User: The target is bacteriophage lambda head decoration protein D from Cetobacterium, possibly just one domain of it: MKKTEIKTKVLVAGNDITPTTYKMPCTAGEYKSGTIVEWDTSTKKMKPATAAANMFGIIVEDITVGENGMALVYVTGRFDFTECIIPTVHGESKLDYQIKGKEIGIFFAE

The starting binder is a nanobody, numbered sequentially along its chain: QVQLQESGGGLVQPGGSLRLSCAASGTILDRGPSGWYRQAPGKERELVASIDFFGDTEYAESVEGRFTISRDNVKNTLYLQMNSLKPEDTAMYYCRDDRFDSWGQGTQVTVSS

The predicted pose of the binder on its target:
Amino acid sequence: MKKTEIKTKVLVAGNDITPTTYKMPCTAGEYKSGTIVEWDTSTKKMKPATAAANMFGIIVEDITVGENGMALVYVTGRFDFTECIIPTVHGESKLDYQIKGKEIGIFFAE
Amino acid sequence: QVQLQESGGGLVQPGGSLRLSCAASGTILDRGPSGWYRQAPGKERELVASIDFFGDTEYAESVEGRFTISRDNVKNTLYLQMNSLKPEDTAMYYCRDDRFDSWGQGTQVTVSS
Repeated sequence: MKKTEIKTKVLVAGNDITPTTYKMPCTAGEYKSGTIVEWDTSTKKMKPATAAANMFGIIVEDITVGENGMALVYVTGRFDFTECIIPTVHGESKLDYQIKGKEIGIFFAE
Repeated sequence: QVQLQESGGGLVQPGGSLRLSCAASGTILDRGPSGWYRQAPGKERELVASIDFFGDTEYAESVEGRFTISRDNVKNTLYLQMNSLKPEDTAMYYCRDDRFDSWGQGTQVTVSS
């Protein structure tokens, strides 16, 4: 039994735009690399995005965040949308995230 | 490039069961929400069931308690177990990958006495 095509999962999808990261406070929980996050002004913490229009950035690496914990978040770069995680949001798709991403310097490759 | 292929539909008597499958390629279903929709002739397409990244599910009131959505992340396949089928469940059933706004071609479910 042989796999002739093994596709390496790579979130950063190019070297034409250097990824830039911020270390951001996050709501407690588990975050997977590629999770799209937004800033919650009421708690002053990142959380999984609830709408494309609210996208702030993309979680850099798998991490479990405790109370008052921090996570690295990509805020600029080119990313593979297939690898991105949108945990709960319905009704929006890649195009909605592309439109917001263009405004904030996050670009999605296929 | 995203491809979704439904199967498992057919003709069944009221009270019967069917299991629908949706095989996905060019996308990874467990990265976000996906679901089943249905459309009867002359009606709008409606949500039947959805499942998100965490595995949390939602159901239309008309099917709650009778239908169960599930996802096999290894096979990258979405399922809909339909029990206690009624004539009102007759429709074309579509799989959807929400992140890509992608639809399958559909599979026909017909419930008739």

Where do they meet?

Model: Mainly along target residues 81 to 94, a loop with helical residues at either end. The binder's CDR1 and CDR2 lie against the stretch from E83 to H90, while its CDR3 reaches H90 and the region around F81, T82 and K94. All structures and outcomes here come from computer prediction, with nothing measured in an assay. Each variant is compared with the template, the best design so far.

User: Explain what S50->L with F54->Y does to binding.

Model: The pair is predicted to enhance binding. In CDR2, S50 only grazes the target's H90, whereas the larger, nonpolar leucine packs against it. Binder D98 now packs there too. Y54 keeps the phenylalanine's contacts with target P87 and T88. Better enclosure of the histidine may explain the gain, though neither mutation is tested alone. Both enter the template.

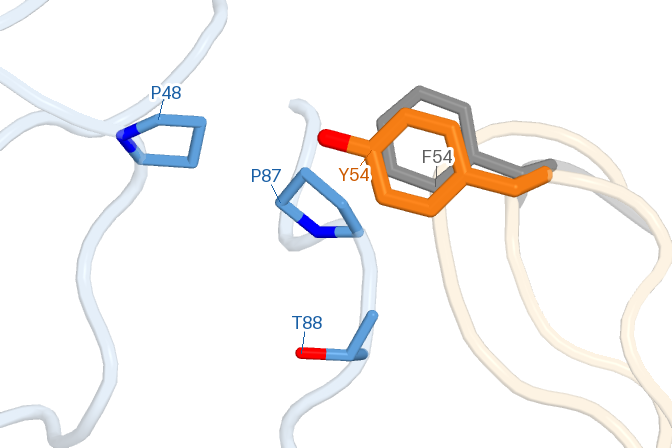
F54->Y beside target P48, P87 and T88, with the old side chain gray, the new one orange and target residues blue. Here and below, any dashes link polar atoms that lie close in one sampled model; the description keeps to bonds found in a majority of the models.

User: Suppose someone swaps in D56->E. Is that an upgrade?

Model: More of a wash, by prediction. Neither acid makes lasting contact with the target from this CDR2 position, so the extra length seems to offer nothing. The template keeps D56.

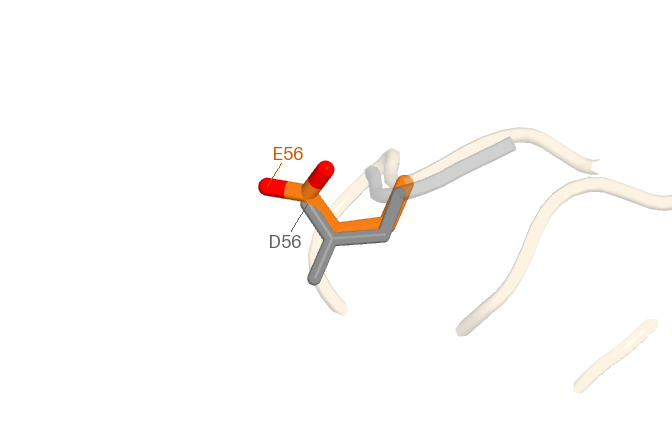
D56->E, with no target residue close enough to draw.

User: Which direction does binding move with G26->Q and F100->Y?

Model: Sharply downward in the prediction, with no reliable bound structure. In the template, CDR1's G26 brushes target T82, and CDR3's F100 packs against target F81, T82 and K94. An added hydroxyl might fit poorly there, or losing glycine might strain CDR1. Neither mutation is kept.

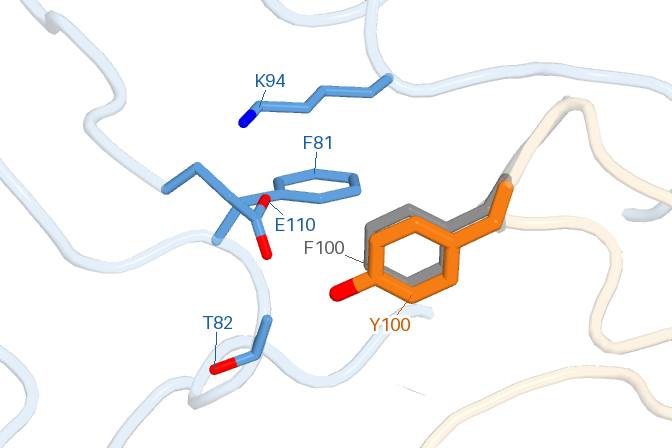
F100->Y with target F81, T82, K94 and E110.

User: If the binder carries G26->E and D52->Y, does binding get stronger?

Model: No, it is expected to weaken greatly, and the binder's placement becomes uncertain. D52 in CDR2 rests against target T88, where a bulky ring may not fit. But G26 is replaced again, so the cause stays open. The template is unchanged.

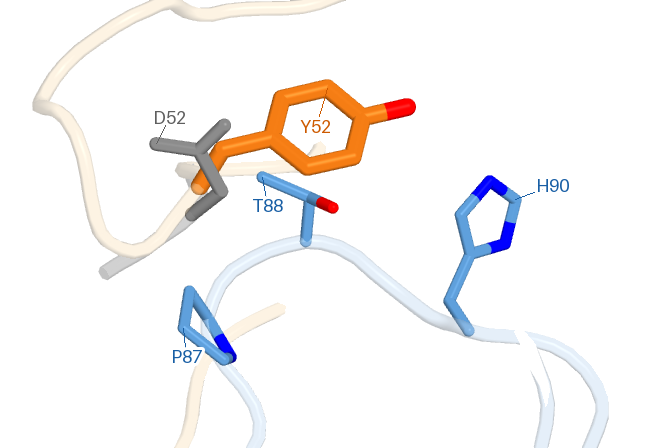
D52->Y near target P87, T88 and H90, with the variant overlaid on the earlier design's pose.

User: Claim: the variant with R31->K and F100->L binds better than the template. Agree or disagree?

Model: Disagree; it is predicted to bind worse. R31 in CDR1 forms a salt bridge with target E83 and hydrogen bonds to its backbone. Lysine loses both, along with packing on target C84, though it still touches E83 and I85 and keeps the backbone bond to I86. L100 retains target F81 but loses T82 and K94. Either loss could matter, and both mutations are dropped.

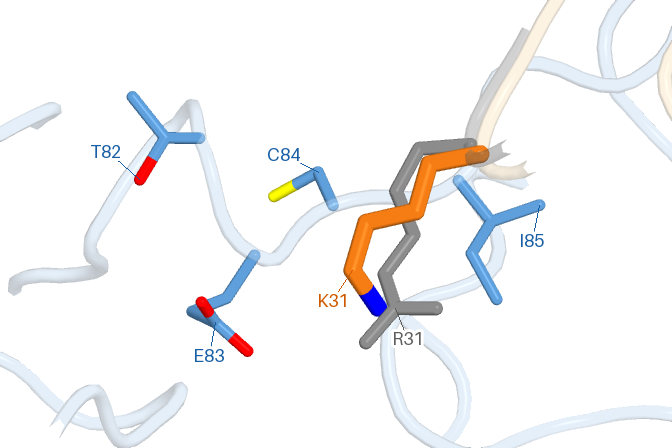
R31->K beside target T82, E83, C84 and I85.

User: Would D30->S with R31->Y make the binder better?

Model: Probably, yes, going by the prediction. Y31 gives up the salt bridge but packs along target E83, C84 and I85, keeps the backbone bond to I86, and hydrogen bonds to target K9. A neutral ring may suit a spot flanked by both charges better than arginine does. Position 30 has no stable contact before or after, although an indirect effect is possible. Both mutations carry forward.

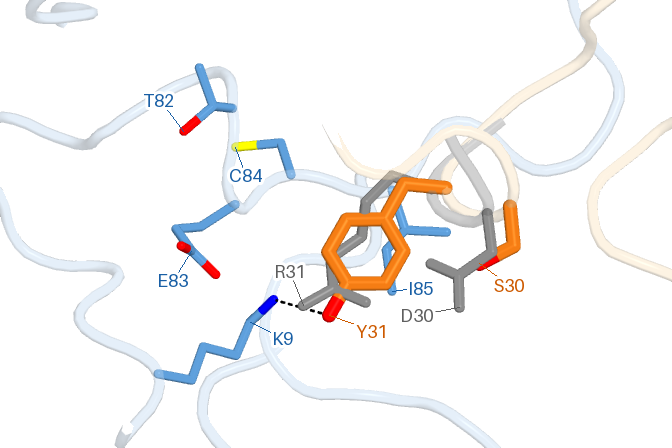
R31->Y and D30->S with target K9, T82, E83, C84 and I85.

User: What do L50->R and F100->I do to binding?

Model: They are predicted to impair it severely, leaving no trustworthy pose. Arginine puts a charge where leucine packs on target H90, and branched isoleucine replaces the flat ring lying against target F81 and T82. Either could spoil the fit, so L50 and F100 stay.

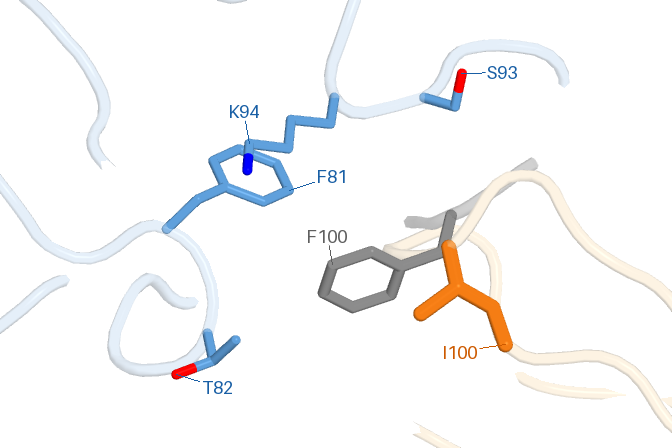
F100->I near target F81, T82, S93 and K94, with the variant superimposed on the earlier design's pose.

User: Suppose we swap in P33->F alone. Is that an upgrade?

Model: No, a large predicted downgrade, with no well-defined complex. This CDR1 proline nestles against target P87, T88, V89 and H90. Phenylalanine is probably too big for so close a fit. The template keeps P33.

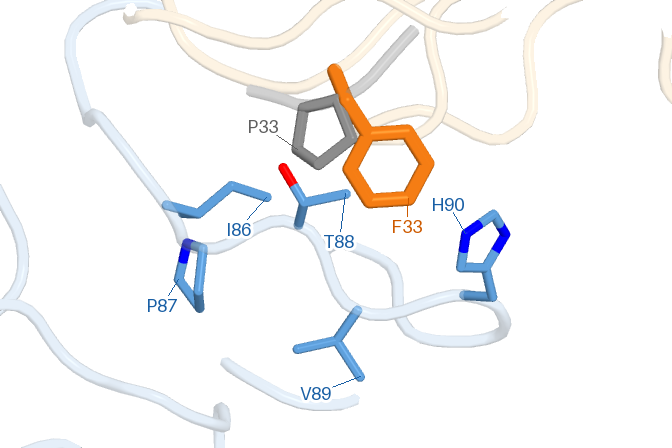
P33->F against the target loop from I86 to H90.

User: Which way does binding move with P33->A and D52->S?

Model: Steeply downward in the model, which cannot settle on a binding position. Both template residues touch target T88, and both replacements are smaller. They may leave that loop poorly supported, or the loss of aspartate's charge may matter. Neither is adopted.

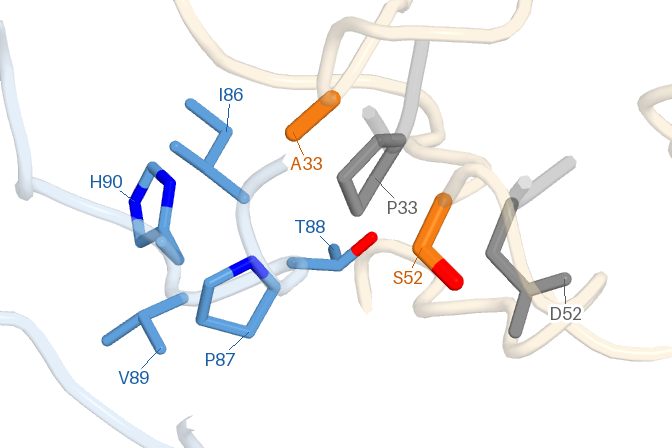
P33->A and D52->S with target I86, P87, T88, V89 and H90.

User: If the binder carries D52->I and F100->N, does it bind more strongly?

Model: No, predicted binding is far weaker, and the docking is unreliable. Isoleucine replaces the acid beside target T88, while small, polar asparagine replaces the ring covering target F81 and T82. Two contact regions change at once, so the blame cannot be assigned. The template stands.

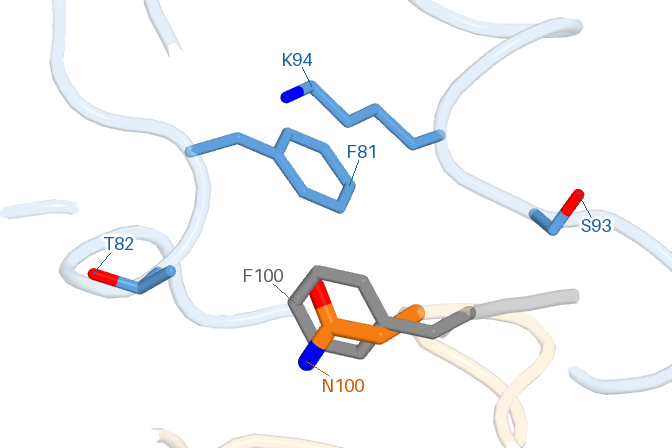
F100->N near target F81, T82, S93 and K94, with the variant placed on the earlier design's pose.

User: Claim: P33->V with F53->Y beats the template. Agree or disagree?

Model: Agree, it is predicted to bind better. Valine, close to proline in size, keeps target T88, V89 and H90 but loses P87. In CDR2, Y53 retains the packing on target I85 and P87 and the backbone bond to P87, while losing touch with target K32. These contacts do not explain the gain or show which mutation supplies it. Both join the template.

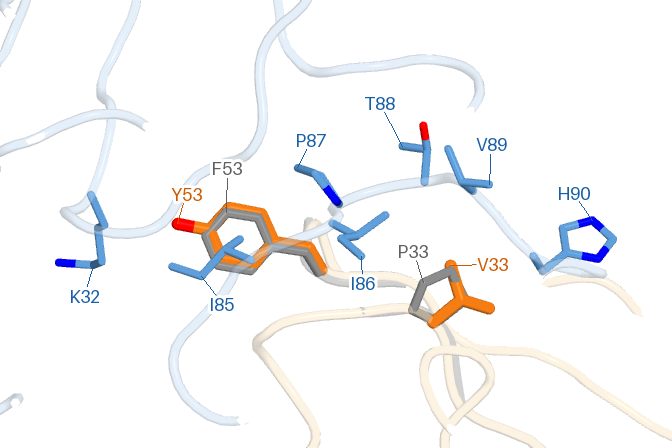
P33->V and F53->Y with target K32 and the loop from I85 to H90.

User: Would Y53->N and Y54->L improve the binder?

Model: Probably not; it looks much worse in the prediction, with no convincing bound arrangement. The two tyrosines cover target I85, P87 and T88. Aromatic rings pack well against proline, and removing both plausibly strips away too much of that surface. The tyrosines remain.

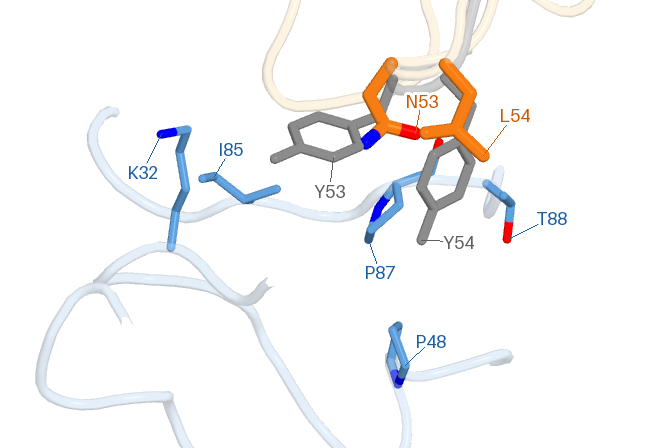
Y53->N and Y54->L near target K32, P48, I85, P87 and T88, with the variant overlaid on the earlier design's pose.

User: Explain what the reversal Y31->R does to binding.

Model: It impairs predicted binding. Arginine regains the salt bridge to target E83 and hydrogen bonds to the backbone of target T82, but the bond to K9 goes, as do binder T27's contacts with T82. Since S30 stays in place, this isolates a preference for tyrosine at 31. Perhaps the salt bridge is offset by having the target's positive K9 nearby. Y31 is retained.

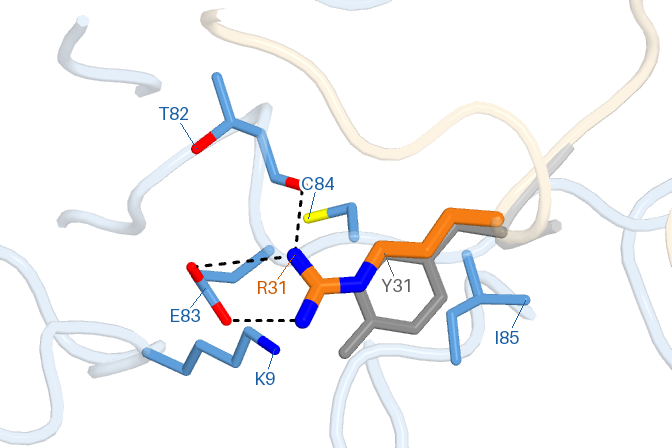
Y31->R beside target K9, T82, E83, C84 and I85.

User: Suppose someone swaps in D98->L and R99->F. An upgrade?

Model: No, a major computed downgrade, and the pose is left in doubt. In CDR3, D98 sits against target H90. R99 packs on target F81 and I86, hydrogen bonds to the backbone of C84, and pairs its own backbone with K94. Nonpolar replacements could still pack, but phenylalanine cannot supply arginine's side-chain hydrogen bonding, which may be the problem. Both are discarded.

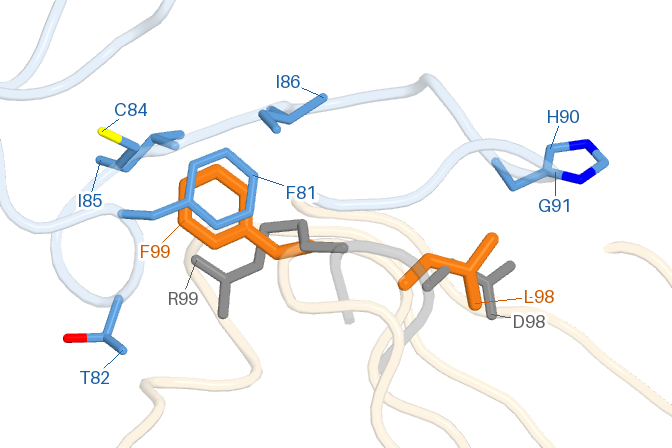
R99->F and D98->L near target F81, T82, C84, I85, I86, H90 and G91, with the variant set on the earlier design's pose.

User: Where does binding go with D52->S and E58->H?

Model: Far downward, by prediction, with no dependable complex. CDR2's E58 only skims target H90, while D52 packs on target T88. Every variant replacing D52 has fared badly, which suggests it matters, but each also carries another mutation. The template keeps both acids.

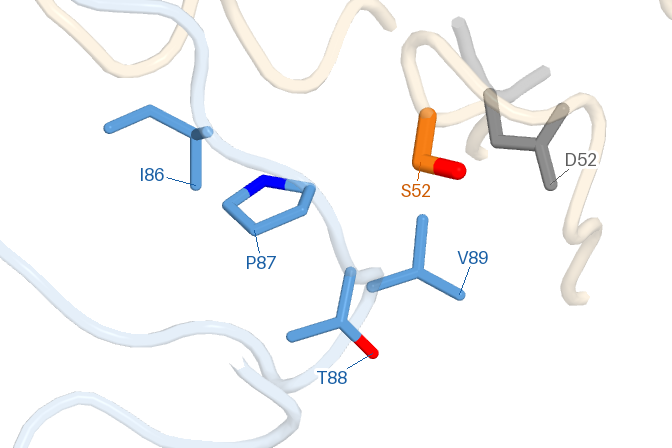
D52->S beside target I86, P87, T88 and V89.

User: If the binder carries I28->N, does binding get stronger?

Model: Yes, it is predicted to get stronger. Neither residue has a persistent target contact from this CDR1 position, but other contacts shift. Binder D98 gains hydrogen bonds to target H90 and the backbone of G91, and binder R99 gains one to the backbone of target F81. Meanwhile binder T27 leaves target T82, and Y31 loses its bond to K9, so those contacts appear dispensable. Asparagine may reshape CDR1 and let CDR3 seat better. It enters the template.

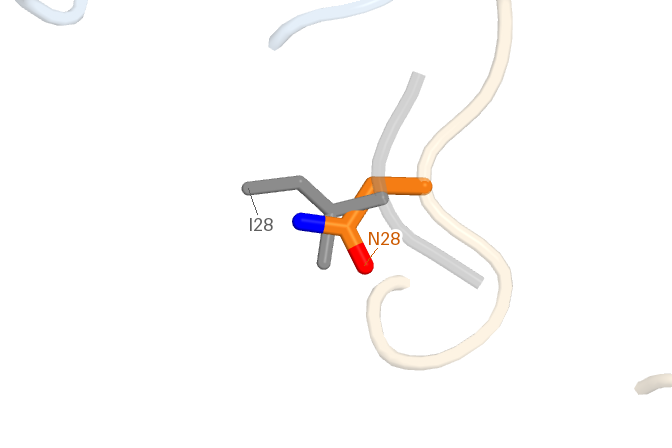
I28->N, with no target residue near enough to show.

User: Would R96->L with R99->S make the binder better?

Model: Probably not; predicted binding is much worse, and no credible pose emerges. CDR3's R96 only lightly touches target H90 and G91. R99, however, hydrogen bonds to the backbones of target F81, T82 and C84, a span serine is too short to cover. That is the likelier cause, though R96 could also support the loop. Neither mutation is kept.

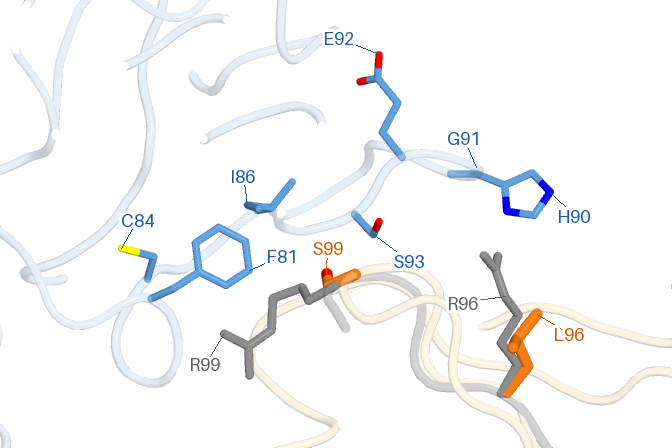
R99->S and R96->L near target F81, C84, I86 and H90 through S93, with the variant superimposed on the earlier design's pose.

User: Which design is best overall?

Model: The one combining I28->N, D30->S, R31->Y, P33->V, S50->L, F53->Y and F54->Y. It is predicted to bind far better than the start, with a confidently modelled interface. Its sequence is: QVQLQESGGGLVQPGGSLRLSCAASGTNLSYGVSGWYRQAPGKERELVALIDYYGDTEYAESVEGRFTISRDNVKNTLYLQMNSLKPEDTAMYYCRDDRFDSWGQGTQVTVSS

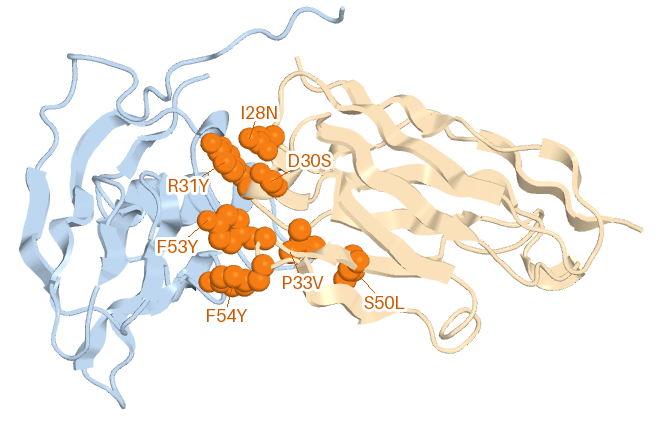
The final complex, with the target pale blue, the binder pale orange and side chains that differ from the start as orange spheres.

User: So what does this target want from a binder?

Model: The predictions favor close packing along its loop, held by hydrogen bonds to its backbone, including main-chain bonds from binder positions 31, 53 and 99. In CDR1, they favor tyrosine over arginine at 31, against target E83 and I85, and a compact residue such as valine at 33, against T88. Asparagine at 28 appears to help indirectly.

In CDR2, the favored designs have aromatic rings at 53 and 54 around target P87, leucine at 50 against H90, and aspartate at 52 beside T88. In CDR3, they keep D98 bonded to target H90 and G91, R99 reaching the backbone of F81, T82 and C84, and F100 against F81, T82 and K94.

The clearest thing to avoid is a bulky ring at 33. The predictions also discourage removing both CDR2 rings or replacing G26, D52, R99 or F100, though that evidence comes from paired mutations and is less certain for any one position.